Target, a homeobox domain-containing protein from Streptomyces (possibly a single domain of it): MRCDLCGTFSTPGSQIHALVADSSAVYGQDPLLDGRRILTACSPQHLAELQHHYRQRPFVDVELWAGKVALALQRHPGGLSTRQLAQKTGLTVSQVEHAVIWRHENHPAPPPIEPAD

Starting nanobody (VHH): DVQLVESGGGLVQPGGSLRLSCAYSGSTFPYYDIDWYRQAPGKERELVAGIDTPSIGGADSTNYADSVKGRFTISRDSAKNTVYLQMNSLKPEDTAVYYCNAFVVRGDYLALYWGQGTQVTVSS

Backbone model:
Amino acid sequence: MRCDLCGTFSTPGSQIHALVADSSAVYGQDPLLDGRRILTACSPQHLAELQHHYRQRPFVDVELWAGKVALALQRHPGGLSTRQLAQKTGLTVSQVEHAVIWRHENHPAPPPIEPAD
Amino acid sequence: DVQLVESGGGLVQPGGSLRLSCAYSGSTFPYYDIDWYRQAPGKERELVAGIDTPSIGGADSTNYADSVKGRFTISRDSAKNTVYLQMNSLKPEDTAVYYCNAFVVRGDYLALYWGQGTQVTVSS
């Protein structure tokens, strides 16, 4: 497991973790973690630096919605209607529409891309 | 279905220039946003540049990663359904596979498409 700050490998028993809010974080495998980032660090000092970094970022609800929409679209290359997106993401149609506008204006970081099998 | 085709990659010396193209087909609506991403060996894919279609009455807007500002320019030719990435003052660290990504609005339908990528290699 690599430290999120320095990239150093450490044994699983020596790693420490924290959960921080992060509106850019979306997960395909565990949507209950959406809007949260699990930090992994090799030391308390590195964990504190990571926590400080993420705490400086504002939480933006529409950023989270845009991430959920983007992930759903990546999984359905033929495209989806706004109604289908609402159903798949658990968002309202209005939230999907706001997410689309926000994406147009902000060019968010891409969702995580799974390695090819 | 919509297809994205990147082209224009190649081998170039440091300080050189290339122009990448992202052409799309299969859509009748010219309203789209294109983002360029790149992925170097052993690294995660990162945003390079993006150009969005104005919603209503607005102008195109562009966004660039800090590492390419002042060297790369994104532009759109809507008549040709093509977005260009002009890359000047290329550096070895620009070596990567470049992918275009399109966000397309067709009535009530939304789609996100990826191209297959084009290789850019900057080396002596």
């Amino acid at each position: 497991m690599r430290c999120d700050l320095c990239g150093t490998f450490s044994t699983p028993g020596s790693q420490i973790h924290a959960l921080v809010a992060d509106s850019s974080a979306v997960y395909g495998q565990d949507p209950l973690l959406d809007g949260r980032r699990i930090l992994t660090a090799c030391s308390p000092q590195h964990l504190a630096e990571l926590q400080h970094h993420y705490r400086q970022r504002p939480f933006v609800d529409v950023e989270l919605w845009a991430g959920k929409v983007a992930l759903a679209l990546q999984r359905h290359p033929g495209g989806l209607s706004t109604r289908q997106l609402a159903q798949k993401t658990g968002l309202t149609v209005s939230q999907v529409e706001h997410a689309v506008i926000w994406r147009h204006e902000n060019h968010p970081a891409p969702p995580p891309i799974e390695p090819a099998d | 279905d919509v297809q994205l085709v990147e082209s224009g990659g190649g081998l170039v010396q440091p300080g050189g220039s290339l122009r990448l193209s992202c052409a799309y087909s299969g859509s009748t609506f010219p309203y789209y946003d294109i983002d360029w991403y790149r992925q170097a060996p052993g690294k995660e894919r990162e945003l390079v540049a993006g150009i969005d279609t104005p919603s209503i009455g607005g102008a195109d807007s562009t966004n660039y990663a800090d590492s390419v500002k002042g060297r790369f320019t994104i532009s759109r030719d809507s008549a040709k359904n093509t977005v260009y990435l002009q890359m000047n003052s290329l550096k070895p660290e620009d070596t990567a596979v470049y992918y275009c990504n399109a966000f397309v609005v067709r009535g009530d339908y939304l789609a996100l498409y990826w191209g297959q990528g084009t290789q850019v290699t900057v080396s002596s």

Residues are numbered sequentially along each chain, without an antibody numbering scheme. The site on the target included helical residues such as Leu73, Gln74, Thr82, Leu85, Val100, Arg103 and His104, a loop from Pro77 to Ser81, and another beginning at His107. All structures and binding effects here were computational predictions, with no experimental measurements behind them.

The first step was L112S in the nanobody's CDR3, where leucine lay against the target's Ala70, Leu73 and Gln74. The change was predicted to destabilize the complex severely. The variant could not be placed reliably, and a small polar serine probably left this largely nonpolar patch uncovered.

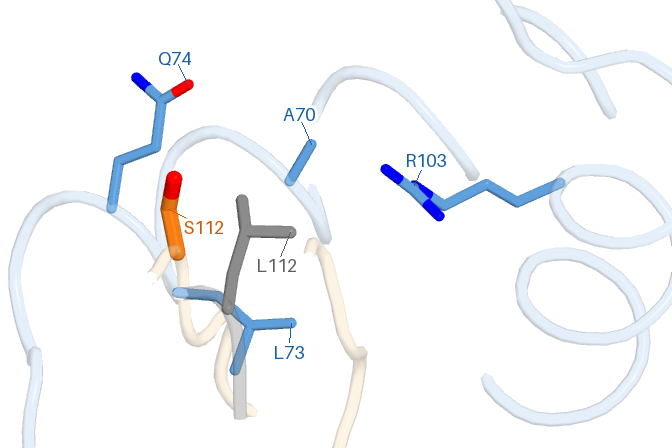
L112S overlaid on the earlier pose near target Ala70, Leu73 and Gln74, with the old side chain gray, the new one orange and target residues blue. These views use one predicted model apiece and draw its polar contacts as dashes; only those that persist from model to model count as bonds in the text.

Y109N replaced a CDR3 tyrosine that rested on the target's Leu80 and Ser81. Predicted binding was greatly reduced, and no dependable pose emerged. The residues on either side paired their backbones with the target, and asparagine may have been a poor fit for such an extended stretch.

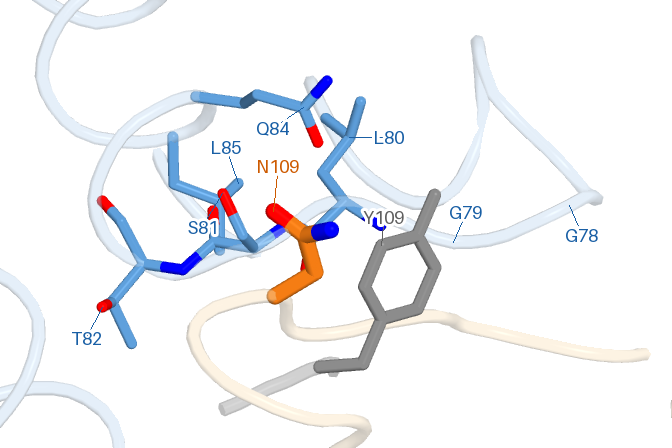
Y109N overlaid on the earlier pose beside target Leu80 and Ser81.

Next came F103T, at a CDR3 phenylalanine touching the target's Leu73, Val100 and Arg103. It was expected to reduce affinity. The binding geometry became uncertain, plausibly because threonine was too short to span those side chains.

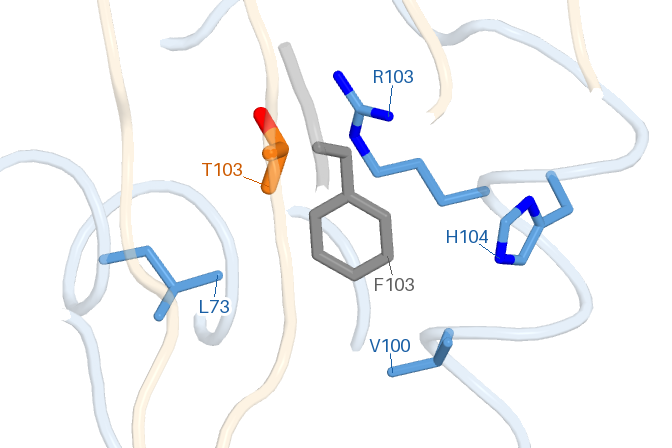
F103T overlaid on the earlier pose among target Leu73, Val100 and Arg103.

D108N and Y109V were made together. The binder's Asp108 formed a backbone hydrogen bond with target Thr82, while its Tyr109 covered Leu80 and Ser81. Predicted binding was essentially unchanged, so the starting design remained the running best. Asn108 kept the backbone bond and Val109 touched target Gly79, though binder Tyr31 lost contact with target His104. The ring at 109 seemed dispensable, perhaps because beta-branched valine suits an extended backbone.

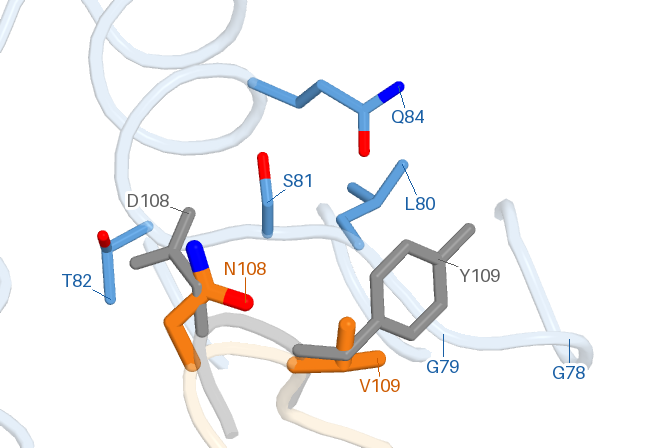
D108N and Y109V beside the target stretch from Gly79 to Thr82.

In CDR2, D52T altered an aspartate lying against the target's His104. This variant was predicted to bind more tightly and became the running best. Threonine still touched His104, while binder Asn63 lost its contact with target His107. The contacts did not explain the gain, although a small neutral residue may have been easier to bury than a carboxylate.

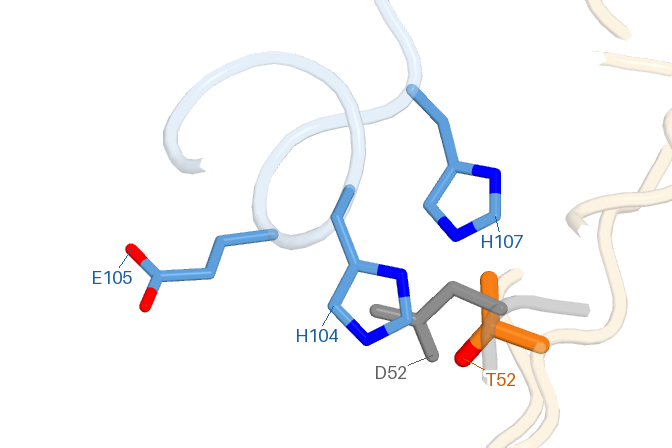
D52T near target His104 and His107.

The following step combined D33N and D35V in CDR1. The binder's Asp33 hydrogen-bonded to target His104, and its Asp35 formed a salt bridge with Arg103 and a hydrogen bond with His107. The pair was expected to hurt. No trustworthy pose was found; removing both acids probably weakened the match to this arginine and histidine cluster, but their separate roles were unresolved.

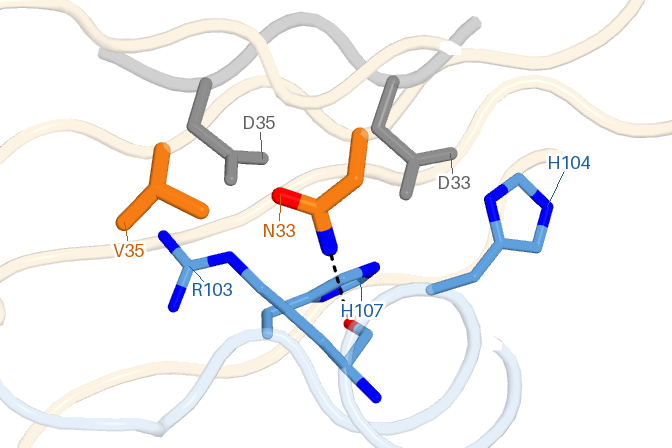
D33N and D35V with target Arg103, His104 and His107.

Y31I and T52I put isoleucine in place of two binder residues that both touched target His104. Predicted binding was reduced. Ile31 made no lasting contact, whereas Ile52 reached His104 and His107. Binder Asn63 regained His107, but Asp33 and Asp35 no longer lay closely against their histidines. Either the lost ring or the added bulk at 52 could have been responsible.

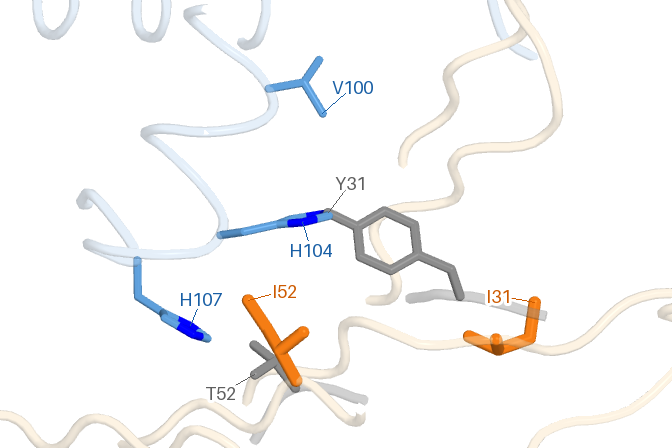
Y31I and T52I around target His104 and His107.

V105T and L110Y followed in CDR3. Val105 had no stable contact, while Leu110 sat against the target's Leu73, Leu85 and Val100 and paired its backbone with Leu80. Together the changes were expected to enhance affinity, and both entered the running best. Tyr110 kept all of leucine's contacts, Thr105 grazed target His104, and binder Asn63 again touched His107. A larger ring may have filled the hydrophobic pocket better, though neither change was tested alone.

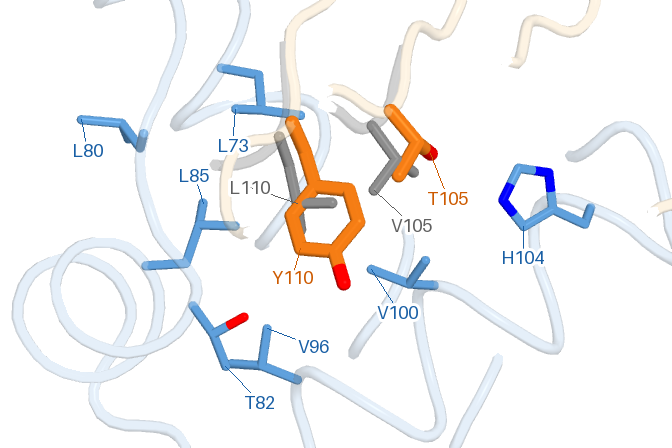
V105T and L110Y with target Leu73, Leu85, Val100 and His104.

The next pair was Y31F and L112V. In the running best, Tyr31 had no persistent contact and Leu112 touched target Ala70 and Leu73. The variant was predicted to bind more weakly. Phe31 also stayed clear of the target, and Val112 reached only Leu73. Binder Asp33 gained a salt bridge with target Arg103, but Trp114 lost its hydrogen bond to target Gln74. As with serine, a shorter side chain at 112 was a plausible cause.

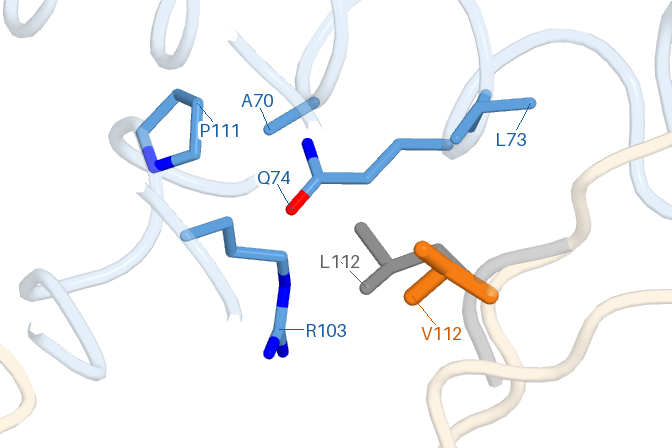
L112V near target Ala70, Leu73 and Gln74.

F103D placed an acid where the binder's ring touched target Leu73, Val100, Arg103 and His104. It was predicted to destabilize the complex. Asp103 formed a salt bridge with Arg103, but the nonpolar contacts vanished, as did the bonds from binder Asp35 and Asn101 to that arginine. The new charge pair apparently displaced existing interactions without making up for the ring.

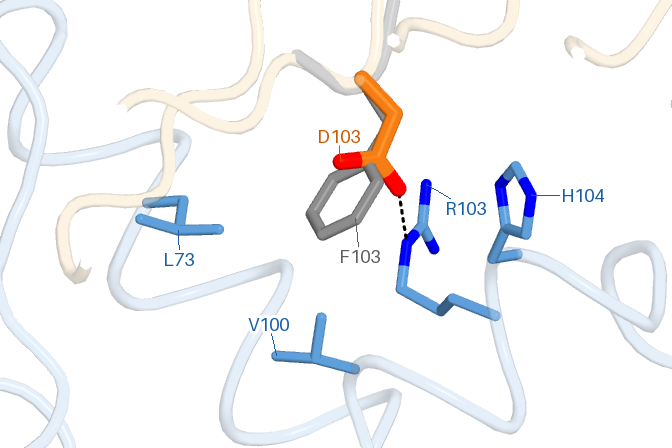
F103D among target Leu73, Val100, Arg103 and His104.

D33Y and D35N changed the binder aspartates that bonded to target His104 and to Arg103 and His107, respectively. This combination was expected to reduce affinity sharply. Its pose could not be established. Both negative charges were again gone, and a bulky tyrosine may also have crowded the histidine.

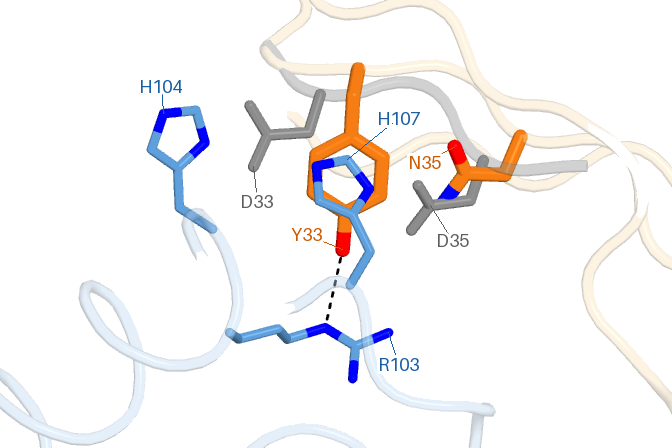
D33Y and D35N with target Arg103, His104 and His107.

T52S came with Y109T. The binder's Thr52 then hydrogen-bonded to target His107, and Tyr109 still rested on Leu80 and Ser81. Predicted binding stayed about level, and neither change was kept. Ser52 only brushed the two target histidines, while Thr109 preserved tyrosine's contacts. Binder Asp108 lost a hydrogen bond to target Thr82, and Tyr110 lost touch with Leu85. Like valine, threonine suggested that a beta-branched residue could serve at 109.

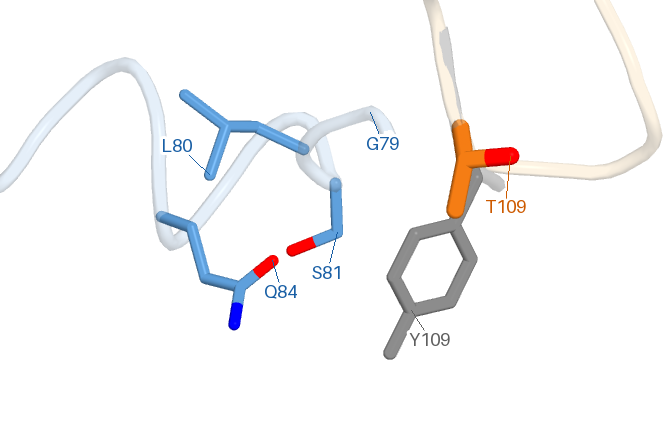
Y109T beside target Leu80 and Ser81.

Another step paired D33T with A111G. Binder Asp33 lay against and hydrogen-bonded to target His104, and Ala111 in CDR3 skimmed Leu73, Gly78 and Gly79. Predicted binding was improved, making this the running best. Thr33 retained the hydrogen bond, and Gly111 stayed in light contact with Leu73 and Gly79. Binder Thr105 and Tyr110 gained hydrogen bonds to target His104 and Thr82, respectively, and Tyr109 reached Gly79. Glycine may have let CDR3 settle more closely, although the credit could not be divided. A charge at 33 appeared unnecessary with Asp35 present.

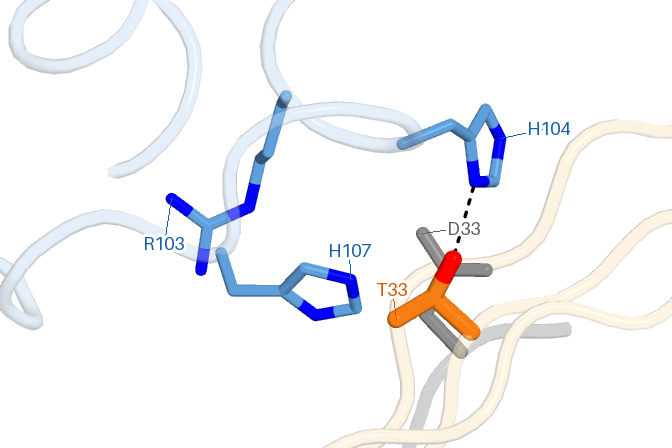
D33T near target Arg103, His104 and His107.

T52N and Y110F came next. Binder Thr52 now bonded to the backbone of target His104, while Tyr110 filled its pocket and hydrogen-bonded to Thr82. These changes were expected to hurt. Asn52 kept the backbone bond, and Phe110 kept the packing and backbone pairing but lost the bond to Thr82. Binder Tyr31 and Trp114 also lost packing contacts. The missing hydroxyl was a likely factor, though asparagine could have contributed.

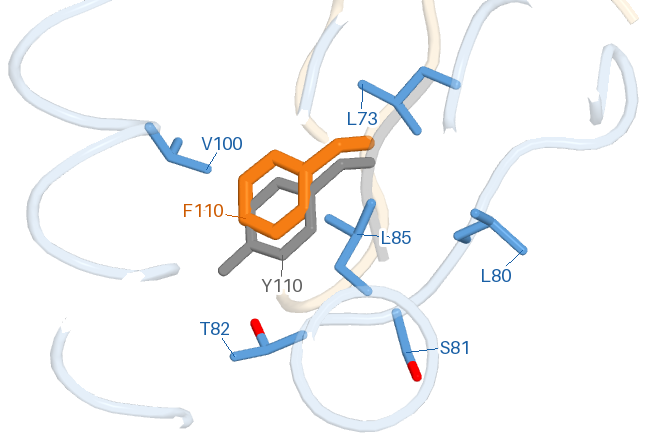
Y110F among target Leu73, Thr82, Leu85 and Val100.

I51Q was combined with F103H. Ile51 in CDR2 made only glancing contact with target His107, whereas Phe103 spanned Leu73, Val100, Arg103 and His104. The variant was predicted to bind more weakly. Gln51 remained peripheral. The new histidine touched target Arg103 and hydrogen-bonded to His104 but no longer reached Leu73 or Val100, and several nearby contacts shifted. Losing that hydrophobic cover probably outweighed the added bond, although the two changes were not separated.

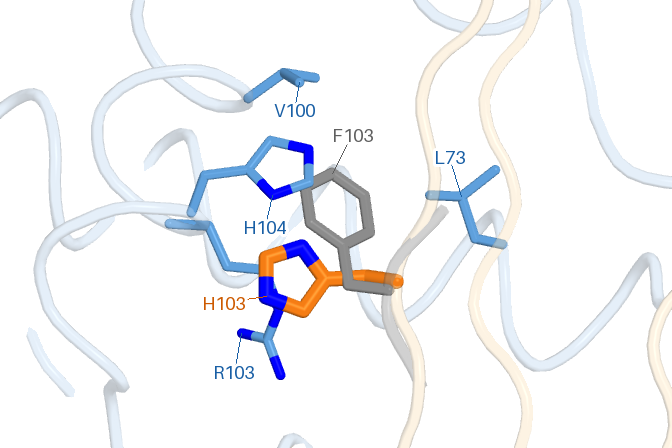
F103H among target Leu73, Val100, Arg103 and His104.

Y31R and Y32R replaced two CDR1 tyrosines, the first resting on target His104 and the second just grazing it. The pair was expected neither to help nor to hurt appreciably and was not carried forward. The arginines reproduced those contacts, while binder Tyr109 gained a bond to the backbone of target Gly78 and Tyr113 touched Pro77. These CDR1 positions probably lay at the exposed rim, where charge could remain solvated.

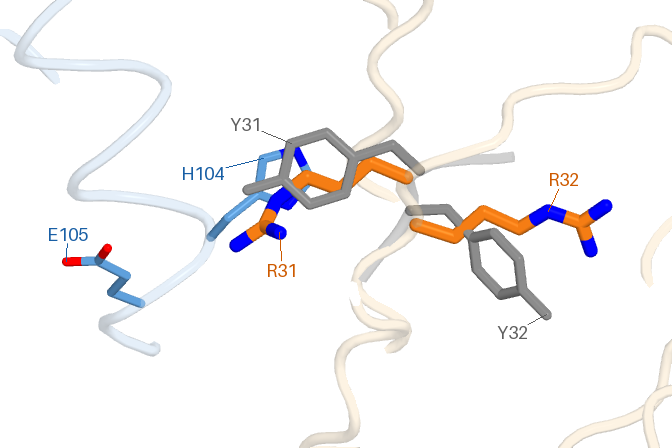
Y31R and Y32R near target His104 and Glu105.

F103E and D108Y changed the binder's ring over target Leu73, Val100, Arg103 and His104, along with the aspartate that bonded to Thr82. Predicted binding was drastically reduced, and no credible pose remained. Burying glutamate against nonpolar residues would fit the earlier losses at 103, but the tyrosine at 108 may have added to the damage.

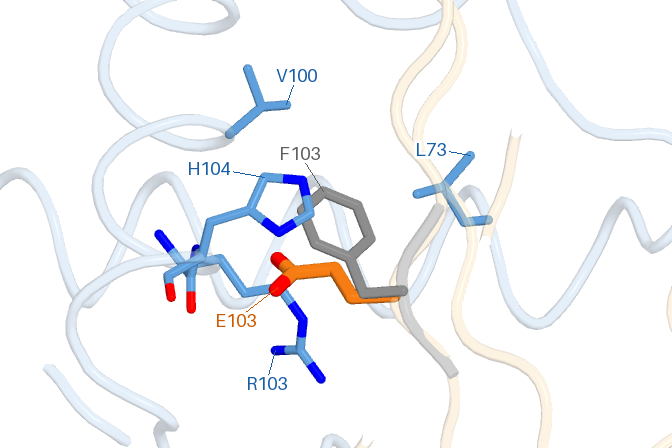
F103E overlaid on the earlier pose among target Leu73, Val100, Arg103 and His104.

The best design overall carried D33T, D52T, V105T, L110Y and A111G. It was predicted to bind much more tightly than the starting nanobody, with moderate confidence in the modelled interface.

Final sequence: DVQLVESGGGLVQPGGSLRLSCAYSGSTFPYYTIDWYRQAPGKERELVAGITTPSIGGADSTNYADSVKGRFTISRDSAKNTVYLQMNSLKPEDTAVYYCNAFVTRGDYYGLYWGQGTQVTVSS

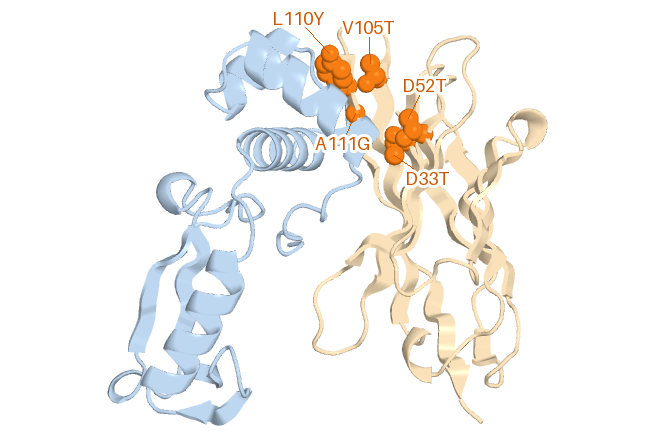
The final complex, with the target pale blue, the binder pale orange and side chains that differ from the start shown as orange spheres.

Against this target, the predictions favored a CDR3 that covered the hydrophobic surface around Leu73, Leu85 and Val100 while pairing its backbone with Leu80 and Thr82. On the binder, that meant phenylalanine at 103, leucine at 112 and tyrosine at 110, whose hydroxyl could reach target Thr82. Position 109 accepted tyrosine and, in paired changes, valine or threonine. Around the target's Arg103, His104 and His107, the favored arrangement was binder Asp35 with small, neutral hydrogen-bonding threonines at 33, 52 and 105. The evidence for Thr33, Asp35, Thr105, Tyr110 and Gly111 came only from paired changes.

The predictions argued against polar or charged replacements at binder position 103, even those that made a new bond, and against shorter side chains at 112, asparagine at 109, and replacing both CDR1 aspartates at once.